The target is PasT (RatA), the ribosome association toxin of the RatAB toxin-antitoxin module from an unclassified Candidatus Kentron; the sequence may cover just one domain. Its binding site spans a strand near the N-terminus, a neighboring strand-loop-strand segment, and the C-terminal helix and tail.

Target sequence: MTTIHRNALVPYSAGNMYALVADVLSYPEFLPWCGKSSIKPQTPTEIQATLEISHGRLRKSFSTLNRMDKDRSIEMHLLDGPFAFLEGKWQFESLNGEGCKVSLDMNFEFSSRITKMLVGATFTDIANTLVDAFCARAVEVYGTP

Starting minibinder, 76 residues: QPSGSPPIIPIMDDPDSDEDPDEVIERVLRQLEAFLAENPGKSPLFVVDVNAPVDSEKLFRAARRIIRRAQRRAAQ

Modelled complex:
């Protein structure tokens, strides 16, 4: 089982950072590994997100049920993909309304040794750099404060 | 040059350490000052990977003061 914990203190509001992570359809615009993204019908607090990892010749998709707590958290639970187990949680903690502590916790295990050989290093690197990628996106979208 | 400075990534100590949270904050802020001294004209926006149970608002305020001071010096 692989465990990821990353965090950042950023000068953007919790609402602004939540909005970036919640906007799954924009992921291909700024995540080089994300070839496609889609959302299936959902409730006001749940979406089904599907992401295609595109790295070299590798193309693998996985789907999660995302439970949205607006401006506070996004929980991710595996629906389909090359994992025996995957759970994740984004947290957005307001810092005096001026800033935000963004945290990502992920735990995952691949469904087979062959799957781990094919996608494991790529997905682990993706997971370890997600916080950095969204922080860089915040600069692009919101500008320098 | 593109936007954005590289994030500051502190090296986290053993989570079972008895290090005082204020000592962790001080160490992170020293890393930030060292980065700014080595990268004049950069405008880092982030403090990353502080996993100790620190007062995040205190750290954020102190880091912002350091960054703003460095920005003013670079503008002179």
């Amino acid at each position: 089982m692989t465990t990821i914990h990353r965090n950042a203190l950023v000068p953007y509001s919790a609402g602004n950072m939540y909005a970036l992570v919640a906007d799954v359809l924009s992921y291909p615009e700024f995540l080089p590994w994300c070839g496609k993204s889609s959302i299936k019908p959902q409730t006001p607090t749940e979406i089904q997100a599907t992401l295609e990892i595109s790295h070299g010749r590798l193309r693998k998709s996985f789907s999660t049920l995302n439970r949205m707590d607006k401006d506070r958290s996004i929980e991710m639970h595996l629906l389909d993909g090359p994992f025996a187990f995957l759970e994740g949680k984004w947290q957005f903690e307001s810092l005096n309304g001026e800033g935000c502590k963004v945290s990502l916790d992920m735990n995952f295990e691949f469904s087979s040794r062959i799957t781990k050989m094919l996608v494991g290093a790529t997905f682990t690197d993706i997971a370890n750099t997600l916080v950095d990628a969204f922080c860089a996106r915040a600069v692009e979208v919101y500008g320098t404060p | 040059q593109p936007s954005g400075s590289p994030p500051i990534i502190p090296i986290m100590d053993d989570p079972d350490s008895d290090e005082d949270p204020d000592e962790v904050i001080e160490r992170v802020l020293r890393q930030l000052e060292a980065f700014l001294a080595e990268n004049p004209g950069k405008s880092p926006l982030f403090v990353v990977d502080v996993n100790a149970p620190v007062d995040s608002e205190k750290l954020f305020r102190a880091a912002r003061r350091i960054i703003r001071r460095a920005q003013r010096r670079a503008a002179q």

All structures and binding effects described here come from computation, not from measurement. Each candidate adds substitutions to the incumbent, the best design so far, and is compared with it. Substituted positions belong to the binder, and the residues they contact belong to the target.

Q: In the binder's second helix, L59 rests on target L9, while F60 lies against L9, V10, P11, L95, E98 and G99. What does L59R+F60P do?

A: Predicted affinity falls sharply, and no reliable bound arrangement emerges. Arginine puts a charge against a nonpolar partner, while proline removes a broad aromatic contact and probably disrupts the helix. Either could be responsible.

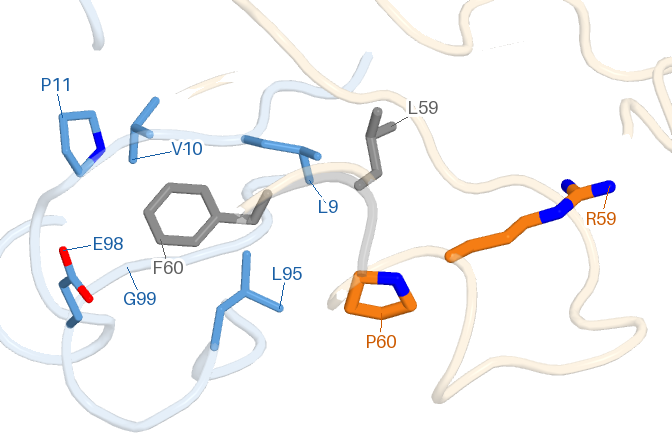
L59R+F60P overlaid on the starting pose near target L9, P11 and L95, with old side chains gray, new ones orange and target residues blue. Each close-up shows one of several predicted models, with close polar atoms joined by dashes; the text follows the consensus of the predictions, so the two can differ.

Q: V47, in the binder's second strand, grazes target N7, A8 and L9. In the second helix, S56 brushes L9, L95 and K101, and R64 leans on P11. How does V47A+S56R+R64H fare?

A: It ranks far lower, again without a dependable pose. Alanine favors strands less than valine does, and arginine may repel target K101, but both explanations are tentative.

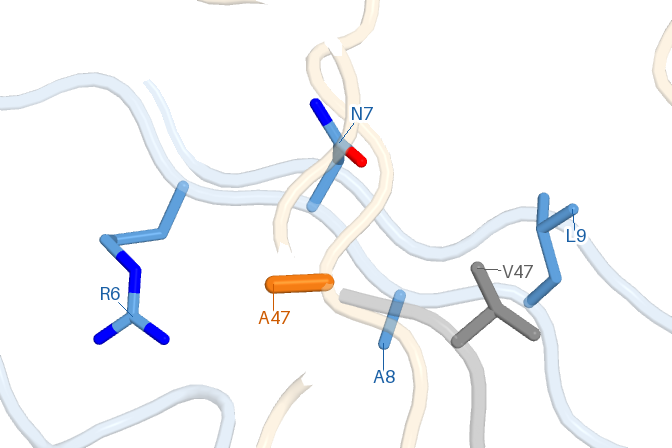
V47A overlaid on the starting pose beside target R6 through L9.

Q: L32, in the first helix, has no lasting target contact; S56 lies lightly against K101 and its neighbors, and R64 against P11. What follows from L32I+S56D+R64Q?

A: The predicted effect is positive, and this becomes the incumbent. D56 forms a salt bridge with target K101, though it also approaches the like-charged E93. Q64 only skims P11, and I32 stays off the interface. The new charge pair is a plausible contributor, although its effect is not isolated.

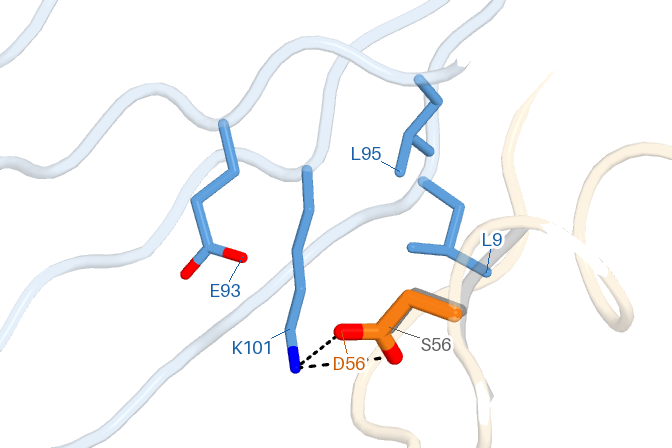
S56D among target L9, E93, L95 and K101.

Q: G4, in the opening loop, makes no stable contact. D49, in the second strand, has a salt bridge to target R6 and hydrogen bonds to N7. What is expected of G4L+D49E?

A: The pair is predicted to weaken binding. E49 keeps the salt bridge and touches N7 but loses those hydrogen bonds, while L4 finds no partner. The lost bonds may matter, as may replacing a flexible glycine.

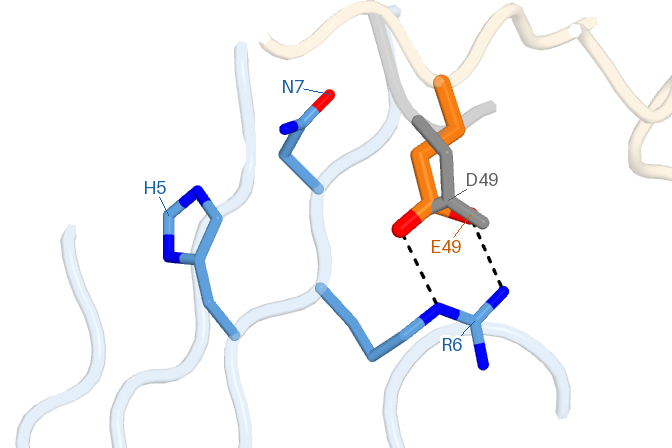
D49E beside target H5, R6 and N7.

Q: Loop residue P6 sits against target A136 and V139, and strand residue V48 against A8. Where does P6T+V48I rank?

A: Higher, making it the incumbent. T6 keeps the V139 contact and hydrogen-bonds to T144. I48 rests on L9 and pairs with it backbone to backbone, while binder I8 gains contact with A136 and binder L45 with P11 and C135. Better strand pairing and a polar anchor on the target's tail could both help.

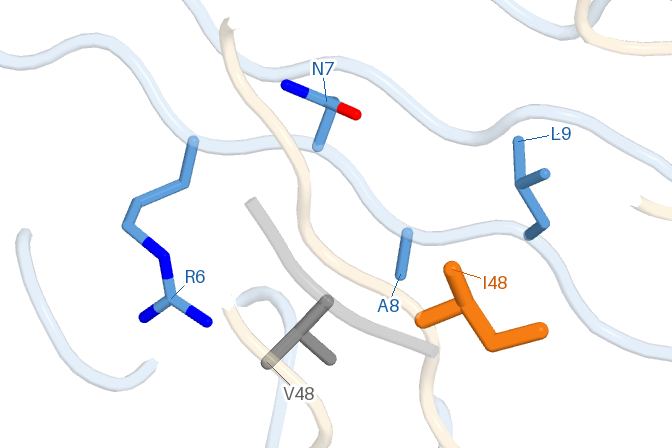
V48I alongside target R6, N7, A8 and L9.

Q: V47 now contacts target C135, I48 pairs with L9, and Q71 in the second helix grazes P145. What happens with V47I+I48M+Q71R?

A: Predicted affinity falls. The backbone bond to L9 passes to I47, M48 lies on A8, and R71 only brushes T144 and P145. Binder T6 and I8 lose their hold on the target's C-terminal region, suggesting that the altered strand pairing comes at a cost.

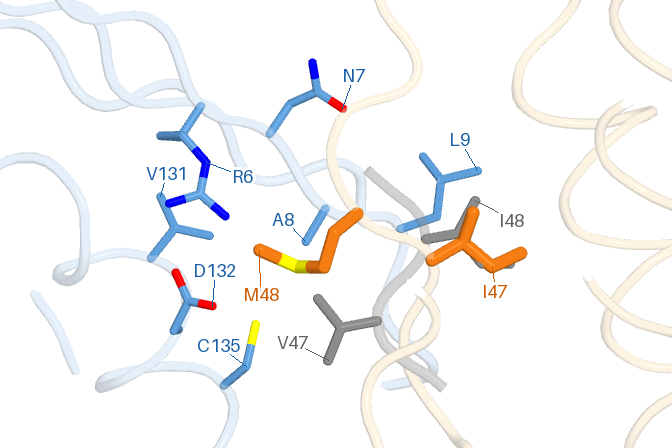
V47I+I48M with target A8, L9, D132 and C135.

Q: I48 is paired with target L9, and R61 in the second helix is in slight contact with N96. How does I48F+R61Q compare?

A: It is predicted to destabilize the complex greatly. F48 meets A8, D132 and C135 but gives up the L9 bond, and the T6 and I8 contacts disappear again. Q61 remains marginal. The ring may be too bulky to preserve the strand's alignment.

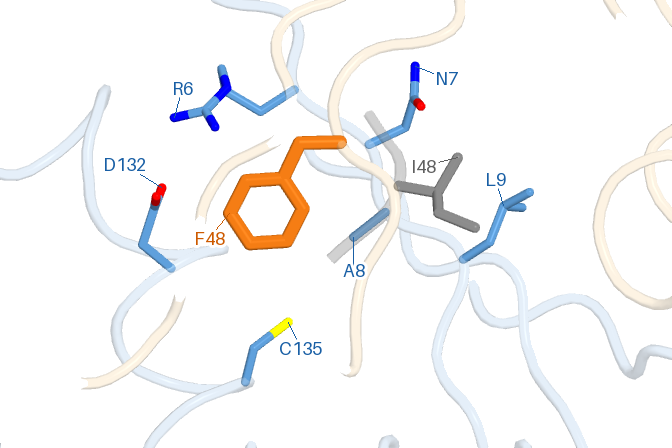
I48F near target A8, L9, D132 and C135.

Q: Strand residue F46 skims target L9, and helix residue E57 lies on L95. What does F46Y+E57M bring?

A: The predicted effect is negative. Y46 reaches V10 and C135, and M57 spreads over L95, N96 and E98. However, the binder shifts, V47 bonds to the L9 backbone, and T6 and I8 lose their contacts. Extra local packing apparently does not repay that rearrangement.

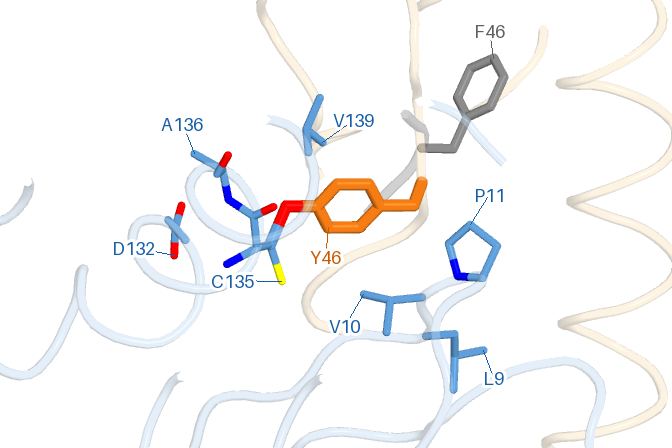
F46Y near target L9, V10, P11 and C135.

Q: Loop residue N51 brushes target H5 and N7, and Q64 brushes P11. What comes of N51L+Q64Y?

A: Predicted affinity drops steeply. L51 gains nothing, while Y64 rests on P11 and hydrogen-bonds to the L9 backbone. Binder I48 loses its own bond to L9, and T6 lets go of V139 and T144. Tyrosine may be competing for the target's strand edge.

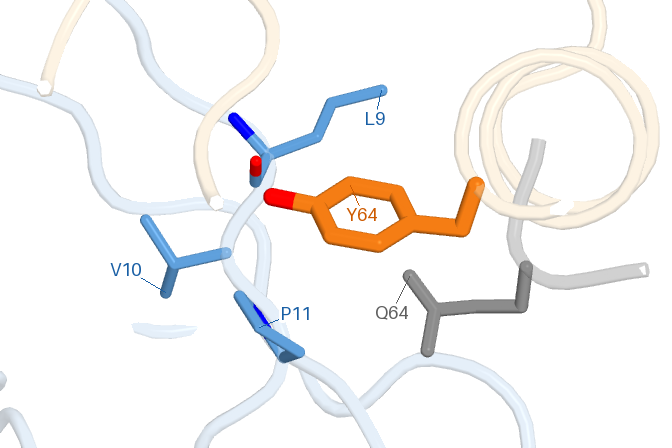
Q64Y beside target L9, V10 and P11.

Q: The backbone of loop residue V50 bonds to target N7. In the second helix, E57 touches L95 and R68 forms a salt bridge with E98. What about V50F+E57D+R68A?

A: This candidate ranks much lower. F50 retains the backbone bond, D57 trades L95 packing for a hydrogen bond to the N96 backbone, and A68 makes no lasting contact. Losing the salt bridge and the packing could each contribute.

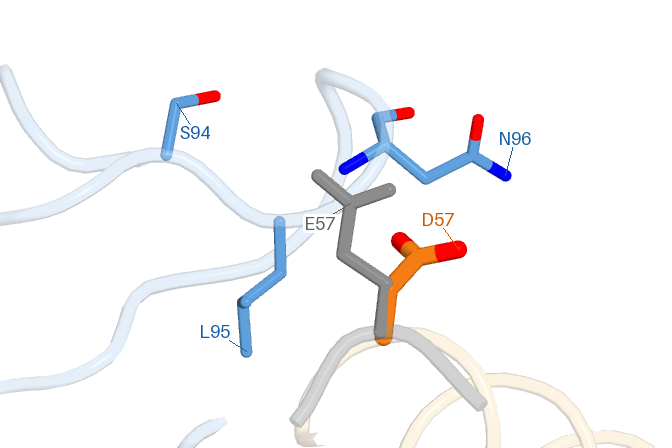
E57D next to target S94, L95 and N96.

Q: M12, in the first strand, has no regular target partner, while D49 pairs with R6 and touches N7. What does M12R+D49E do?

A: It is predicted to strengthen binding and becomes the incumbent. E49 keeps the salt bridge, lies against R6 and N7, and bonds to the N7 backbone; binder N51 also bonds to N7. R12 sits near the like-charged R6, which offers no obvious benefit. D49E appeared earlier in a lower-ranking candidate, so its value seems to depend on context.

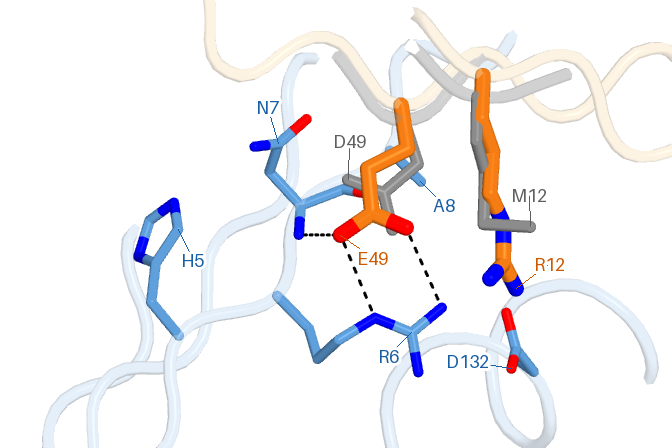
M12R+D49E near target H5, R6, N7 and D132.

Q: Neither P7 in the opening loop nor A62 in the second helix contacts the target consistently. How does P7L+A62G fare?

A: The predicted effect is strongly negative. The new residues also stay off the target, but binder I8 loses A136 and E49 loses its bond to the N7 backbone. Removing a rigid proline and putting glycine in a helix may loosen the binder's fold.

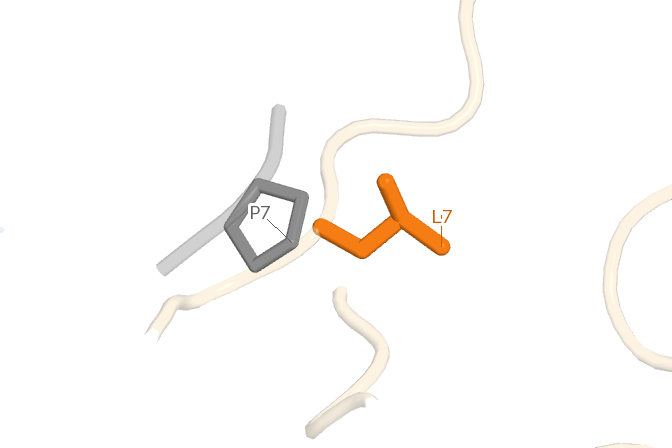
P7L, with no target residue close enough to be drawn.

Q: E26 in the first helix has no persistent contact, and V47 rests on target C135. What is the result of E26A+V47P?

A: Predicted affinity is essentially unchanged, so the incumbent stays. P47 still meets C135, and A26 remains off the interface. Proline often disturbs strands, but seems tolerated in this combination.

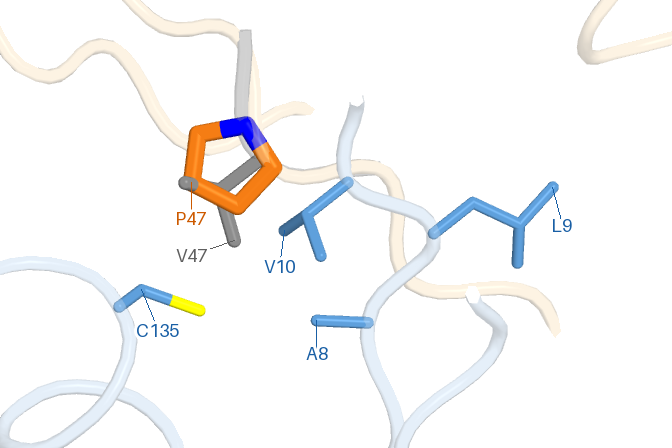
V47P with target A8, L9, V10 and C135.

Q: Loop residue D18 lacks a stable target contact, and V47 is still against C135. Where does D18G+V47P rank?

A: Far lower. P47 keeps C135 and G18 has no partner, so the contacts do not explain the drop. Glycine might make the binder less able to accommodate the proline.

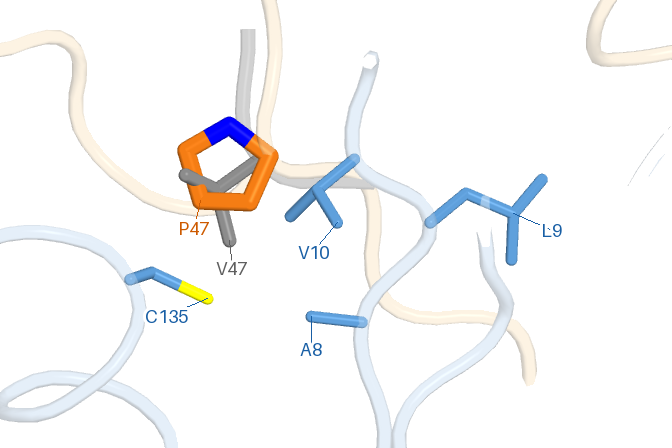
V47P beside target A8 through V10 and C135.

Q: E49 engages target R6 and N7, D56 pairs with K101, and R61 hydrogen-bonds to N96. What follows from E49D+D56K+R61K?

A: The set is predicted to weaken binding greatly. D49 keeps the R6 salt bridge but loses the bond to the N7 backbone, and K61 touches N96 without bonding. K56 now faces K101 with the same charge. That repulsion is a likely factor, consistent with the earlier candidate carrying S56R.

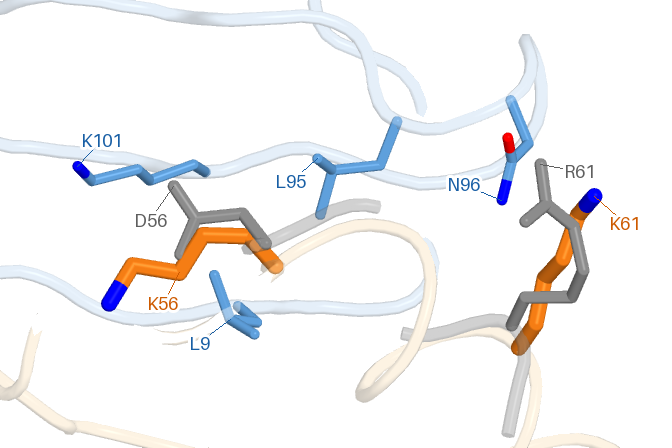
D56K+R61K near target L9, L95, N96 and K101.

Q: Loop residue S3 has no fixed partner, E57 lies on target L95, and F60 covers P11, L95, E98 and G99. What does S3R+E57Q+F60Y change?

A: The predicted effect is about neutral, and the incumbent remains. Q57 and Y60 preserve the packing and add hydrogen bonds, Q57 to the S94 and N96 backbones and Y60 to E98. R3 finds no partner. The added bonds may merely replace bonds to water.

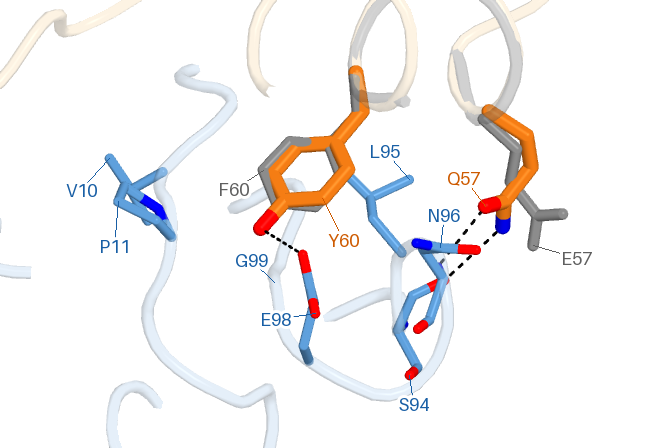
E57Q+F60Y among target P11, S94, L95, N96 and E98.

Q: V24 in the first helix makes no regular contact, and loop residue S43 grazes target T144. How does V24T+S43K compare?

A: It ranks about level and is not carried forward. T24 stays off the target and K43 still only skims T144, fitting the lack of change.

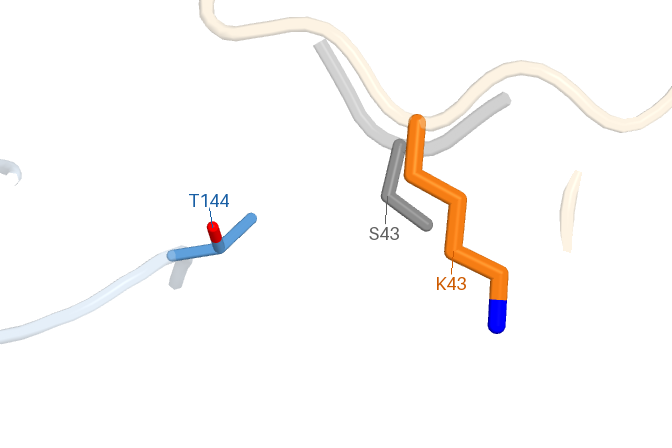
S43K beside target T144.

Q: With S43 at the fringe of target T144 and V47 on C135, what does S43K+V47P do?

A: Predicted affinity falls sharply. K43 remains peripheral and P47 touches A8 and C135, so the contacts offer no clear cause. Each substitution appeared in a neutral candidate, which suggests that tolerance does not transfer reliably between combinations.

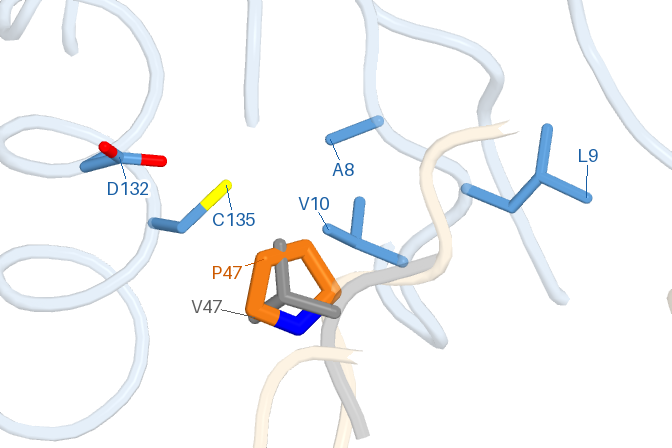
V47P near target A8, L9, D132 and C135.

The best design overall carries P6T+M12R+L32I+V48I+D49E+S56D+R64Q. It ranks far higher than the start, and its interface is predicted with confidence.

Final sequence: QPSGSTPIIPIRDDPDSDEDPDEVIERVLRQIEAFLAENPGKSPLFVIEVNAPVDDEKLFRAAQRIIRRAQRRAAQ

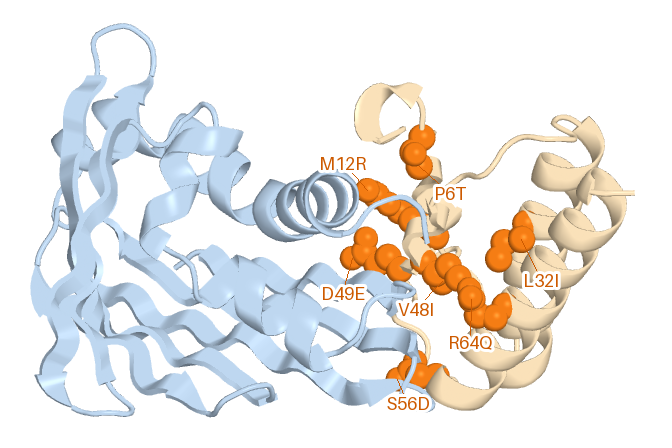
The whole final complex, with the target pale blue, the binder pale orange and side chains that differ from the start as orange spheres.

The predictions favor a binder that pairs with the target's early strand: a beta-branched I48 bonding to the L9 backbone, an acidic residue at 49 facing R6, and V50 and N51 hydrogen-bonding to N7. Nonpolar I8, L45 and V47 cover the target's C-terminal helix, with T6 offering a hydroxyl to T144. On the binder's second helix, they favor an acid at 56 for K101, a long side chain at 57 for L95, leucine at 59 for L9, an aromatic at 60 over P11 and L95, and arginine at 61 for N96.

Since substitutions always come in groups, the cautions are inferences. The predictions argue against positive charge at 56, methionine or phenylalanine at 48, tyrosine at 64, proline at 47, proline or glycine within the second helix, and new contacts gained at the expense of the strand pairing or the T6 anchor.